Researcher: The target is arsenate reductase from Mortierellaceae, possibly just one domain of it.

Target sequence: MAGSLTIYHNPSCSKSREAKNYLDQEATTKGFQLEVIEYLKDSPSPEQIKQILGFLVEGKGDGEDEQAVYGKFLRNNSGVSTTQEVLESLGEHCANMQRPIVVNWAANKAVVCRK

Starting binder sequence: SNSSKVLNLIYRAESRVMKGDPRWIEDYREVIRRLKELSEEELDEILDELDDYDLDPLMRALRREVKRIKRNR

Predicted structure:
């Protein structure tokens, strides 16, 4: 496999560590690169946030509303219904970003890996 | 909701810790005060959000405080 994935990771979070451990193993087995970004230290830019939201919207289920996607991107989505409000929330409280988020930039795909 | 407002304070405190901003201490104190006013259901919502942060000292301390408040009721 000749691709790469980016994981927006919080090492203090068990679900984020579980996803990273799985992807570390998959990267070794399948031969892709895994980029790890600790988003609390190296937060995505407003443009990157817009791109990731777009990827999540593009990959949503047919019955899933765009606003539900914003709710998956944020830990607390109360009062947030637009991209601009997502950006404002994260500019104020960068810790409000959900984790982990896995992005395939080459394929324009993203997923929130919380189970 | 009241739990949502408390979560915003928790996330602000978390962000301030990461930035080295000492105002997280005032946020933490305010969170503790507000936690005491939450219903059992609202406290459970807070616990559910904090459950994954087993290695974050601030989140661990908050999780302990929520459990202590519930025990004292």
């Amino acid at each position: 496999m000749a691709g790469s994935l980016t994981i927006y990771h919080n090492p203090s979070c068990s679900k984020s560590r579980e996803a990273k451990n799985y992807l570390d193993q998959e990267a070794t087995t399948k031969g892709f690169q895994l980029e790890v970004i600790e988003y609390l230290k190296d937060s995505p830019s407003p443009e990157q946030i817009k791109q990731i939201l777009g990827f999540l919207v593009e990959g949503k289920g047919d019955g899933e509303d765009e606003q539900a996607v914003y709710g998956k991107f944020l830990r607390n989505n109360s009062g947030v219904s637009t991209t601009q409000e997502v950006l404002e929330s994260l500019g104020e409280h960068c810790a409000n970003m959900q984790r982990p988020i896995v992005v395939n930039w080459a394929a324009n795909k993203a997923v929130v890996c919380r189970k | 909701s009241n739990s949502s407002k408390v979560l915003n304070l928790i996330y602000r405190a978390e962000s301030r810790v990461m930035k080295g901003d000492p105002r997280w201490i005032e946020d933490y104190r305010e969170v503790i005060r507000r936690l005491k006013e939450l219903s059992e259901e609202e406290l459970d919502e807070i616990l559910d959000e904090l459950d994954d942060y087993d290695l974050d000292p601030l989140m661990r301390a908050l999780r302990r405080e929520v459990k202590r408040i519930k025990r004292n009721r």

Modeller: All the structures and outcomes we discuss are computed predictions, not measurements.

Researcher: With the starting binder as the parent, is E14H+S15D+D56N predicted to harm or help the complex?

Modeller: Harm it, badly. In the parent's first helix, E14 forms a salt bridge with target R75, and S15 hydrogen-bonds to the backbone of target C94 and A95. Binder loop residue D56 only grazes target S12. The variant has no reliable placement. Histidine would give up the negative charge facing R75, but the edits can't be judged separately.

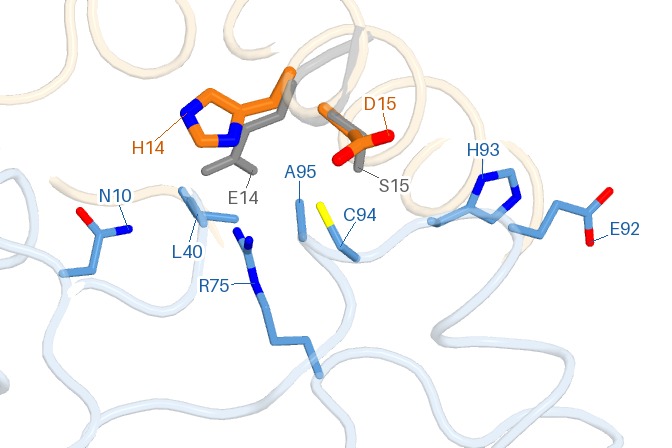
E14H and S15D laid onto the parent's pose near target R75, H93, C94 and A95, with old side chains gray, new ones orange and target residues blue. The close-ups each come from a single predicted structure, whose polar contacts are dashed; the discussion ignores those that don't recur across predictions.

Researcher: How is predicted binding affected by E14K+M18F+D54T?

Modeller: Very negatively, and again the binder finds no convincing position. In the parent, first-helix M18 rests against target L40 and K41, while loop residue D54 pairs with target R17. Lysine at 14 and threonine at 54 remove acids that face arginines, a plausible cause, though the bulky phenylalanine may contribute.

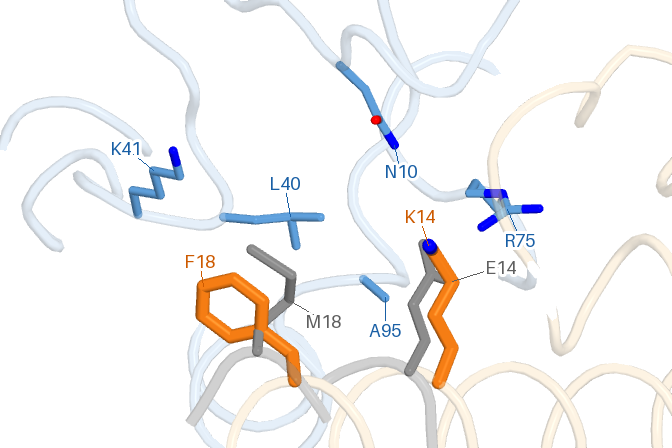
E14K and M18F, with target L40, K41, R75 and A95.

Researcher: Does S15D alone make a weaker or stronger predicted partner?

Modeller: Apparently neither, so the parent stays. Like serine, aspartate touches target H93 and hydrogen-bonds to the backbone of C94 and A95, and it also nestles against those last two. Either short polar side chain seems able to do the job.

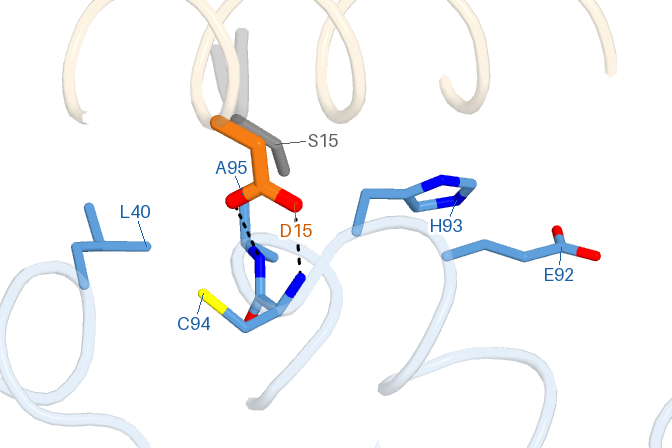
S15D beside target H93, C94 and A95.

Researcher: Choose a label for the predicted effect of V31I: beneficial, detrimental or neutral.

Modeller: Neutral, and it isn't kept. This position in the binder's second helix makes no consistent contact with the target as either valine or isoleucine.

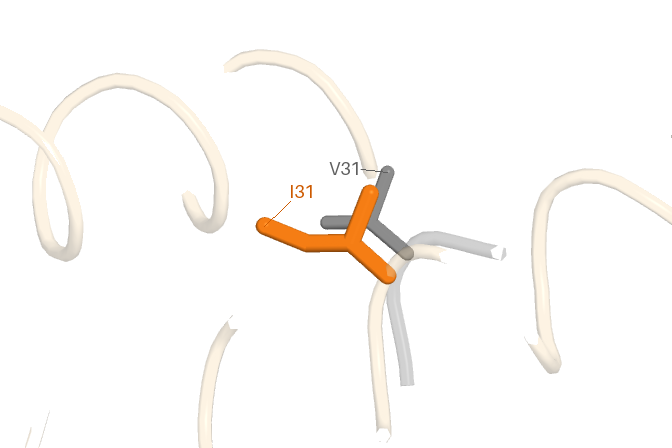
V31I, with no target residue close enough to draw.

Researcher: True or false: compared with the parent, S4Q+D54N+L55R changes predicted binding very little.

Modeller: False; predicted binding deteriorates. Early in the first helix, S4 hydrogen-bonds to target N76, whereas glutamine merely brushes N76 and S78. In the binder's loop, N54 offers target R17 a hydrogen bond in place of a salt bridge. R55 loses leucine's backbone hydrogen bond to target S12 and brings a positive charge close to R17. Any of these could cost something.

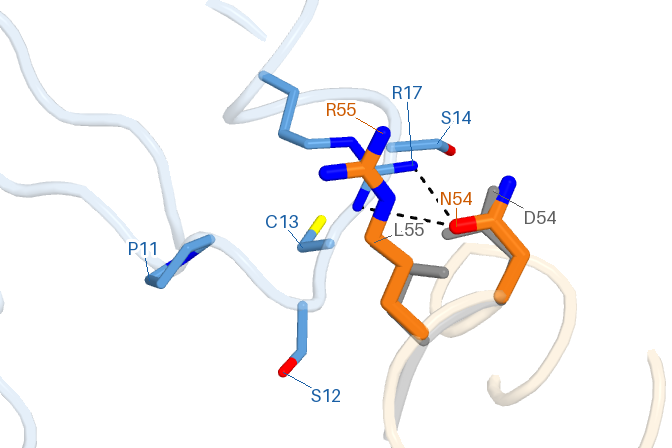
L55R and D54N near target S12 and R17.

Researcher: Should we expect R12E+D54E+L55G to be harmful or helpful?

Modeller: Very harmful, with no dependable pose. The parent's first-helix R12 leans on target H93, and L55 lies against target S12 and R17. Glycine removes that side chain and may loosen the loop, while glutamate at 54 keeps the charge but changes its reach. Which edit matters most is unresolved.

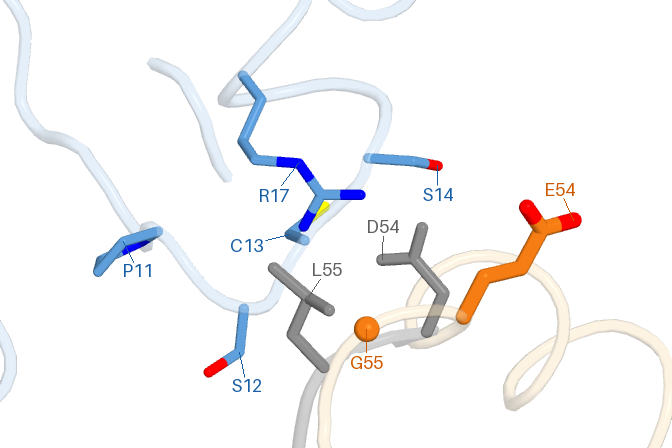
L55G and D54E near target S12 and R17.

Researcher: What does M18L do to predicted binding?

Modeller: It weakens it. Methionine touches target L40 and K41, while leucine reaches only L40. Its branched side chain may fit this spot less easily than flexible methionine, though the contacts alone don't establish why.

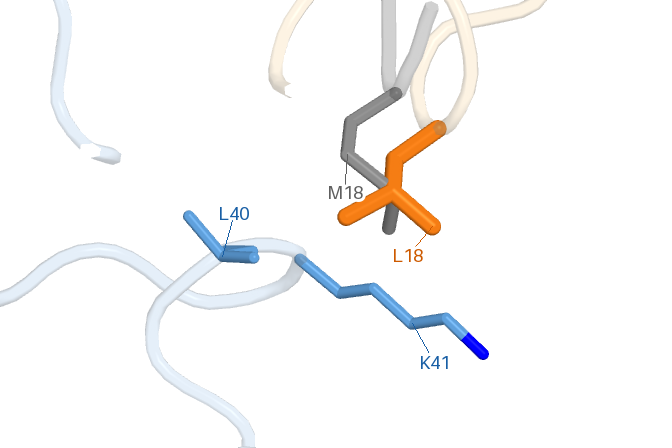
M18L beside target L40 and K41.

Researcher: Is the L55F variant predicted to be a weaker or stronger partner?

Modeller: Neither, it appears, so it isn't carried forward. Phenylalanine keeps leucine's backbone hydrogen bond to target S12 and its packing against S12 and R17. Nearby, binder D52 loses a backbone hydrogen bond to target S14, Y53 its hydrogen bond to target R99, and D54 its salt bridge to target R17. The contacts don't explain why those losses have so little effect.

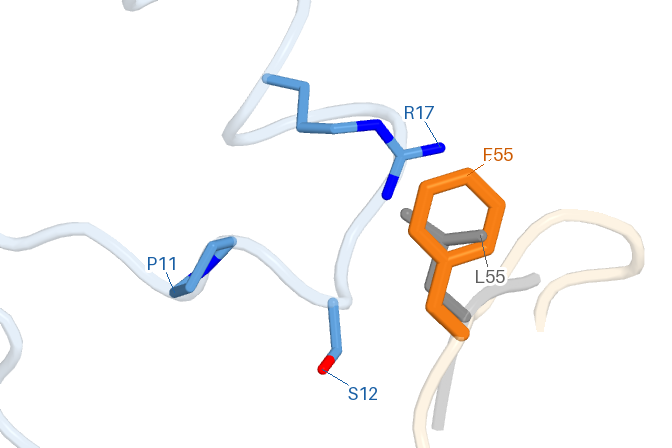
L55F with target P11, S12 and R17.

Researcher: Would the predictions label K5E beneficial, detrimental or neutral?

Modeller: Neutral, and the parent stands. Although it lies in the first helix, binder position 5 doesn't engage the target with either charge.

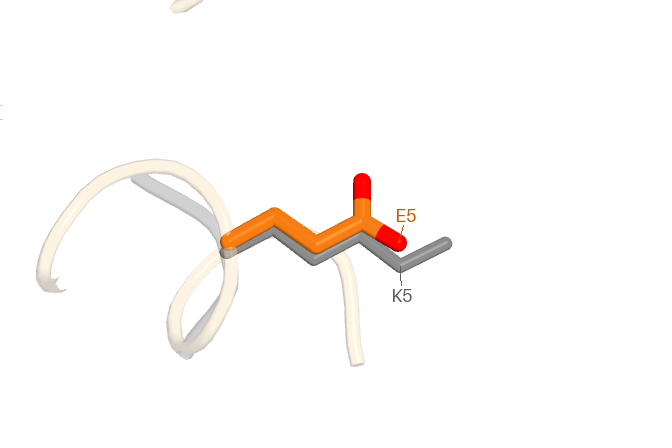
K5E, with no target residue within drawing range.

Researcher: True or false: E14K+D52M+L55Y leaves predicted binding nearly unchanged.

Modeller: False; it is expected to deteriorate sharply, and the pose becomes uncertain. Binder loop residue D52 forms salt bridges with target R99 and R114, which methionine cannot do. Lysine at 14 would also confront target R75 with a like charge. Those seem likelier causes than tyrosine at 55, where a similar ring was tolerated, but that is an inference.

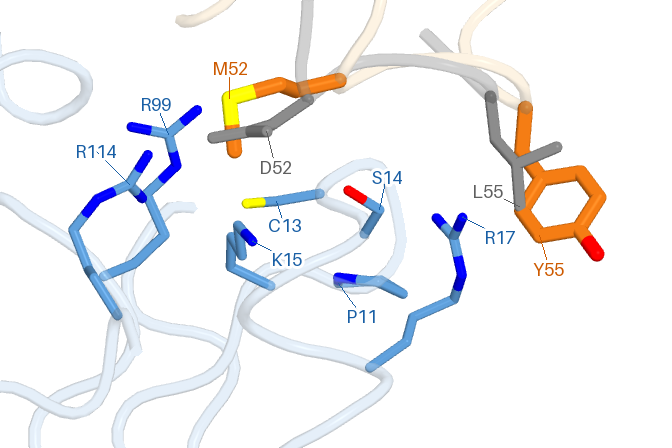
D52M and L55Y near target S14, K15, R17, R99 and R114.

Researcher: Is E14V predicted to hurt or help?

Modeller: Hurt. Valine retains the contact with target A95 but loses the salt bridge to R75. Binder Y53 also loses its hydrogen bond to target R99. New contacts, from binder E49's backbone to target R75 and from D52 to target C13, apparently don't compensate. As a lone edit, this is more direct evidence that the acid at 14 matters.

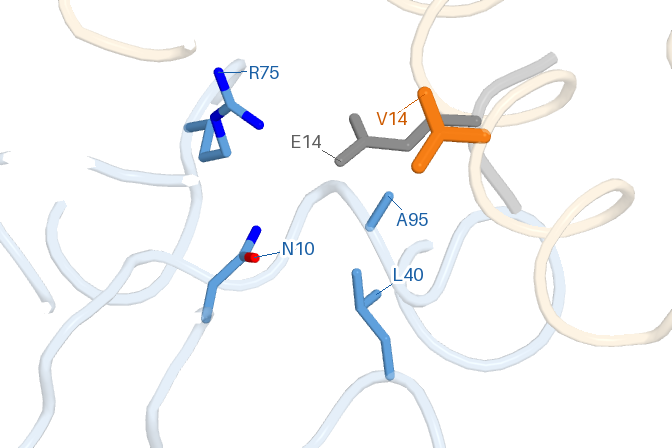
E14V with target N10, L40, R75 and A95.

Researcher: How is predicted binding affected by M18A?

Modeller: Very positively, and this variant becomes the parent. Alanine keeps the contact with target L40 and gives up K41. Leucine did the same and fared worse, so the contacts don't explain the gain. Perhaps a small, helix-favoring residue lets the binder settle against the target where larger ones crowd it.

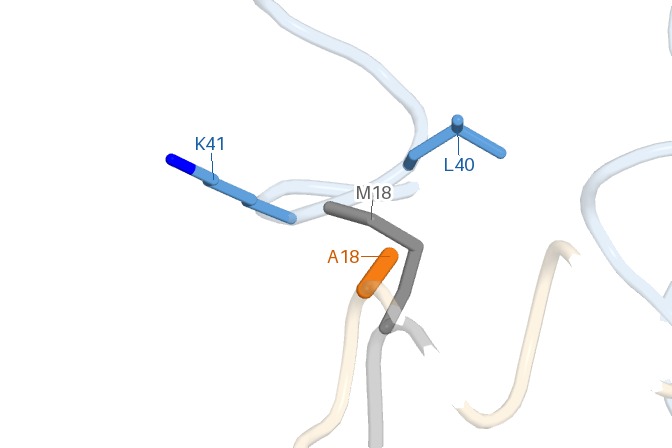
M18A beside target L40 and K41.

Researcher: Against this new parent, is Y11W+E49F+D52V a weaker or stronger predicted partner?

Modeller: Much weaker, it appears, with no trustworthy placement. The parent's first-helix Y11 sits against target R75, N76, A95 and N96. E49, in the third helix, pairs with R75, and D52 now pairs with target K15 as well as R99 and R114. Replacing both acids with hydrophobic residues probably suits this basic surface poorly, and tryptophan may be too large.

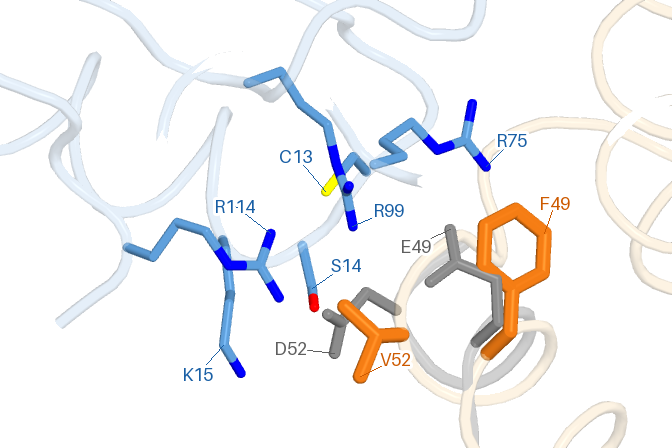
D52V and E49F laid onto the parent's pose near target K15, R75, R99 and R114.

Researcher: Pick a predicted label for Y11L+R12Y+D52L: beneficial, detrimental or neutral.

Modeller: Strongly detrimental. Binder L11 keeps much of tyrosine's packing, trading target N76 for H93, while binder L7 picks up N76. Y12 touches target E92 as well as H93. L52 retains a backbone hydrogen bond to target S14 but loses the salt bridges to K15, R99 and R114. That lost charge pairing is my main suspect, though it isn't isolated.

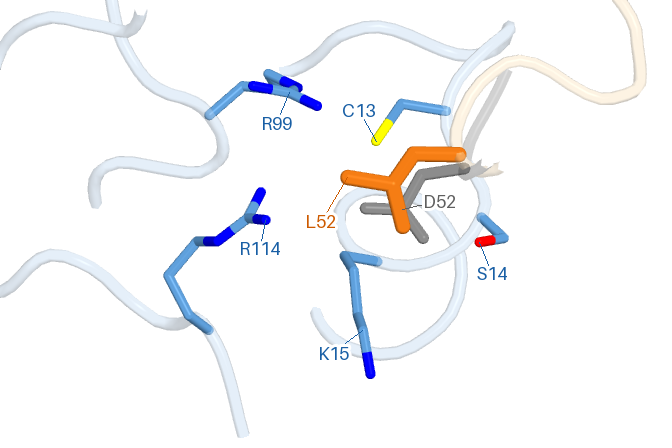
D52L with target S14, K15, R99 and R114.

Researcher: True or false: Y11F+D54E+D56I makes little difference to predicted binding.

Modeller: False; the prediction is far poorer, and the binder can't be placed with confidence. Phenylalanine removes only Y11's hydroxyl. Glutamate lengthens the acid at 54, where aspartate pairs with target R17 and the backbone bonds to target S12. Isoleucine replaces an acid that just skims S12. The contacts don't single out a cause.

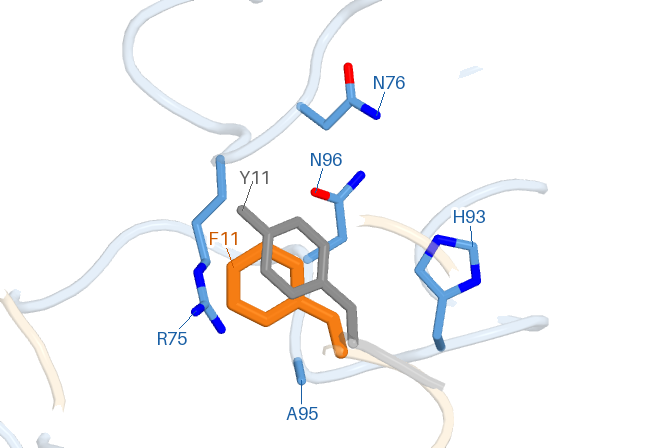
Y11F laid onto the parent's pose among target R75, N76, H93, A95 and N96.

Researcher: Is Y11H+R12K+E14R expected to be harmful or helpful?

Modeller: Very harmful. The binder adopts a different pose, and none of the edited residues stays in touch with the target. Gone are Y11's broad packing, R12's contact with target H93 and E14's salt bridge to target R75. Repulsion between the new arginine and R75 could contribute, consistent with the other replacements of E14.

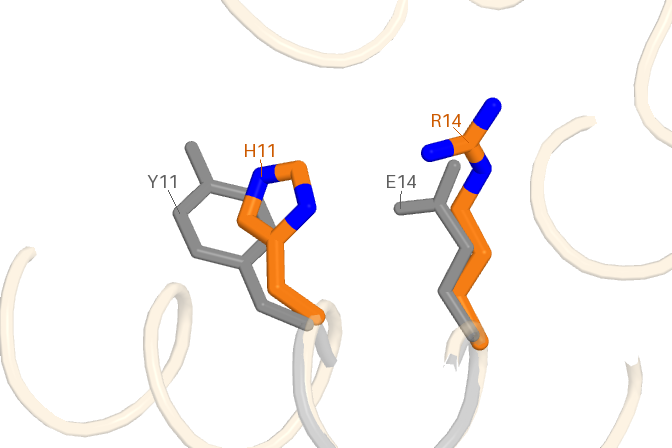
Y11H and E14R with the old binder laid onto the new pose, and no target residue near enough to draw.

Researcher: How does predicted binding respond to R63Y?

Modeller: It doesn't, really, so the parent is unchanged. Neither arginine nor tyrosine at this position in the binder's fourth helix makes lasting contact with the target.

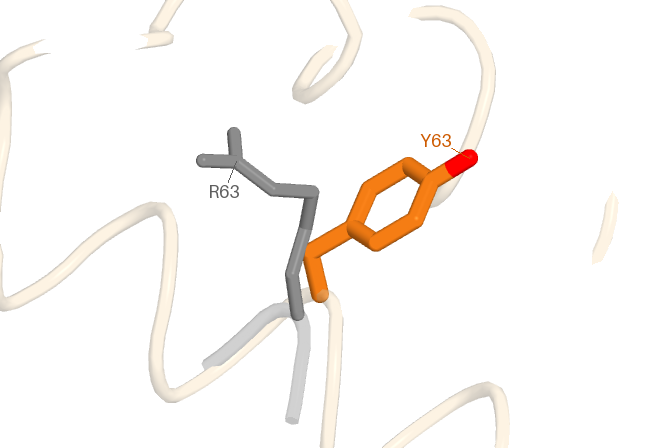
R63Y, with no target residue close enough to show.

Researcher: Is L7K+S15D+E40V predicted to be a weaker or stronger partner?

Modeller: Stronger, it appears, and all of these edits are kept. First-helix K7 reaches target N76, which leucine didn't. D15 preserves the hydrogen bonding to the backbone of target C94 and A95 and adds packing against H93 and C94. Binder position 40, in the third helix, stays clear of the target before and after. S15D alone was neutral in the earlier parent, so the gain may come from another edit or from the combination.

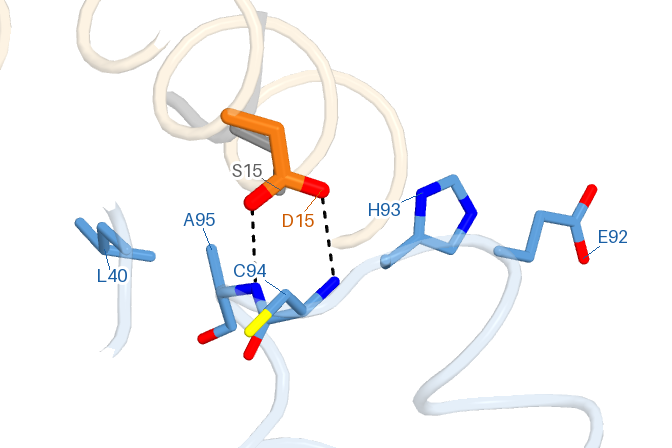
S15D with target L40, E92, H93, C94 and A95.

Researcher: Which design is best overall?

Modeller: That last variant, which carries L7K+S15D+M18A+E40V relative to the start. It is predicted to bind far better than the starting binder, with a confidently modelled interface.

Final binder sequence: SNSSKVKNLIYRAEDRVAKGDPRWIEDYREVIRRLKELSVEELDEILDELDDYDLDPLMRALRREVKRIKRNR

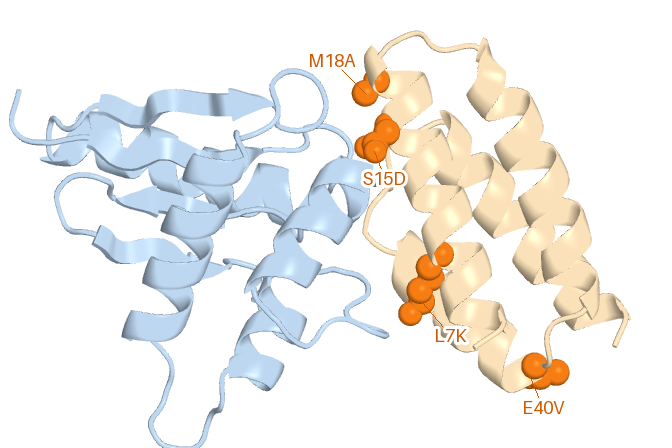
The final complex, with the target pale blue, the binder pale orange and the side chains that differ from the start as orange spheres.

Researcher: What does this target want from a binder?

Modeller: The predictions favor acids facing its basic residues: binder E14 and E49 at target R75, D52 at R99 and R114, and D54 at R17. The evidence is most direct for E14, since the others changed only alongside other edits. The binder's loop also hydrogen-bonds through its backbone to target S12 and S14, and sets Y53 against target C13, R75 and R99. Position 55 accommodates leucine or phenylalanine.

Along the binder's first helix, the favored design has S4 and N8 hydrogen-bonding to target N76, with K7 alongside. Y11 lies across target R75, N76 and the H93 to N96 stretch, and every variant replacing it fared far worse, though always with other edits. Position 15 suits a short polar residue, serine or aspartate, that can bond to the target's backbone. Position 18, beside target L40, does best with alanine, the clearest single gain.

The predictions argue against bulk at binder position 18, hydrophobic replacements for the interface acids, and positive charges facing target R75 or R17. The edits at binder positions 5, 31 and 63, which don't touch the target, offer little either way.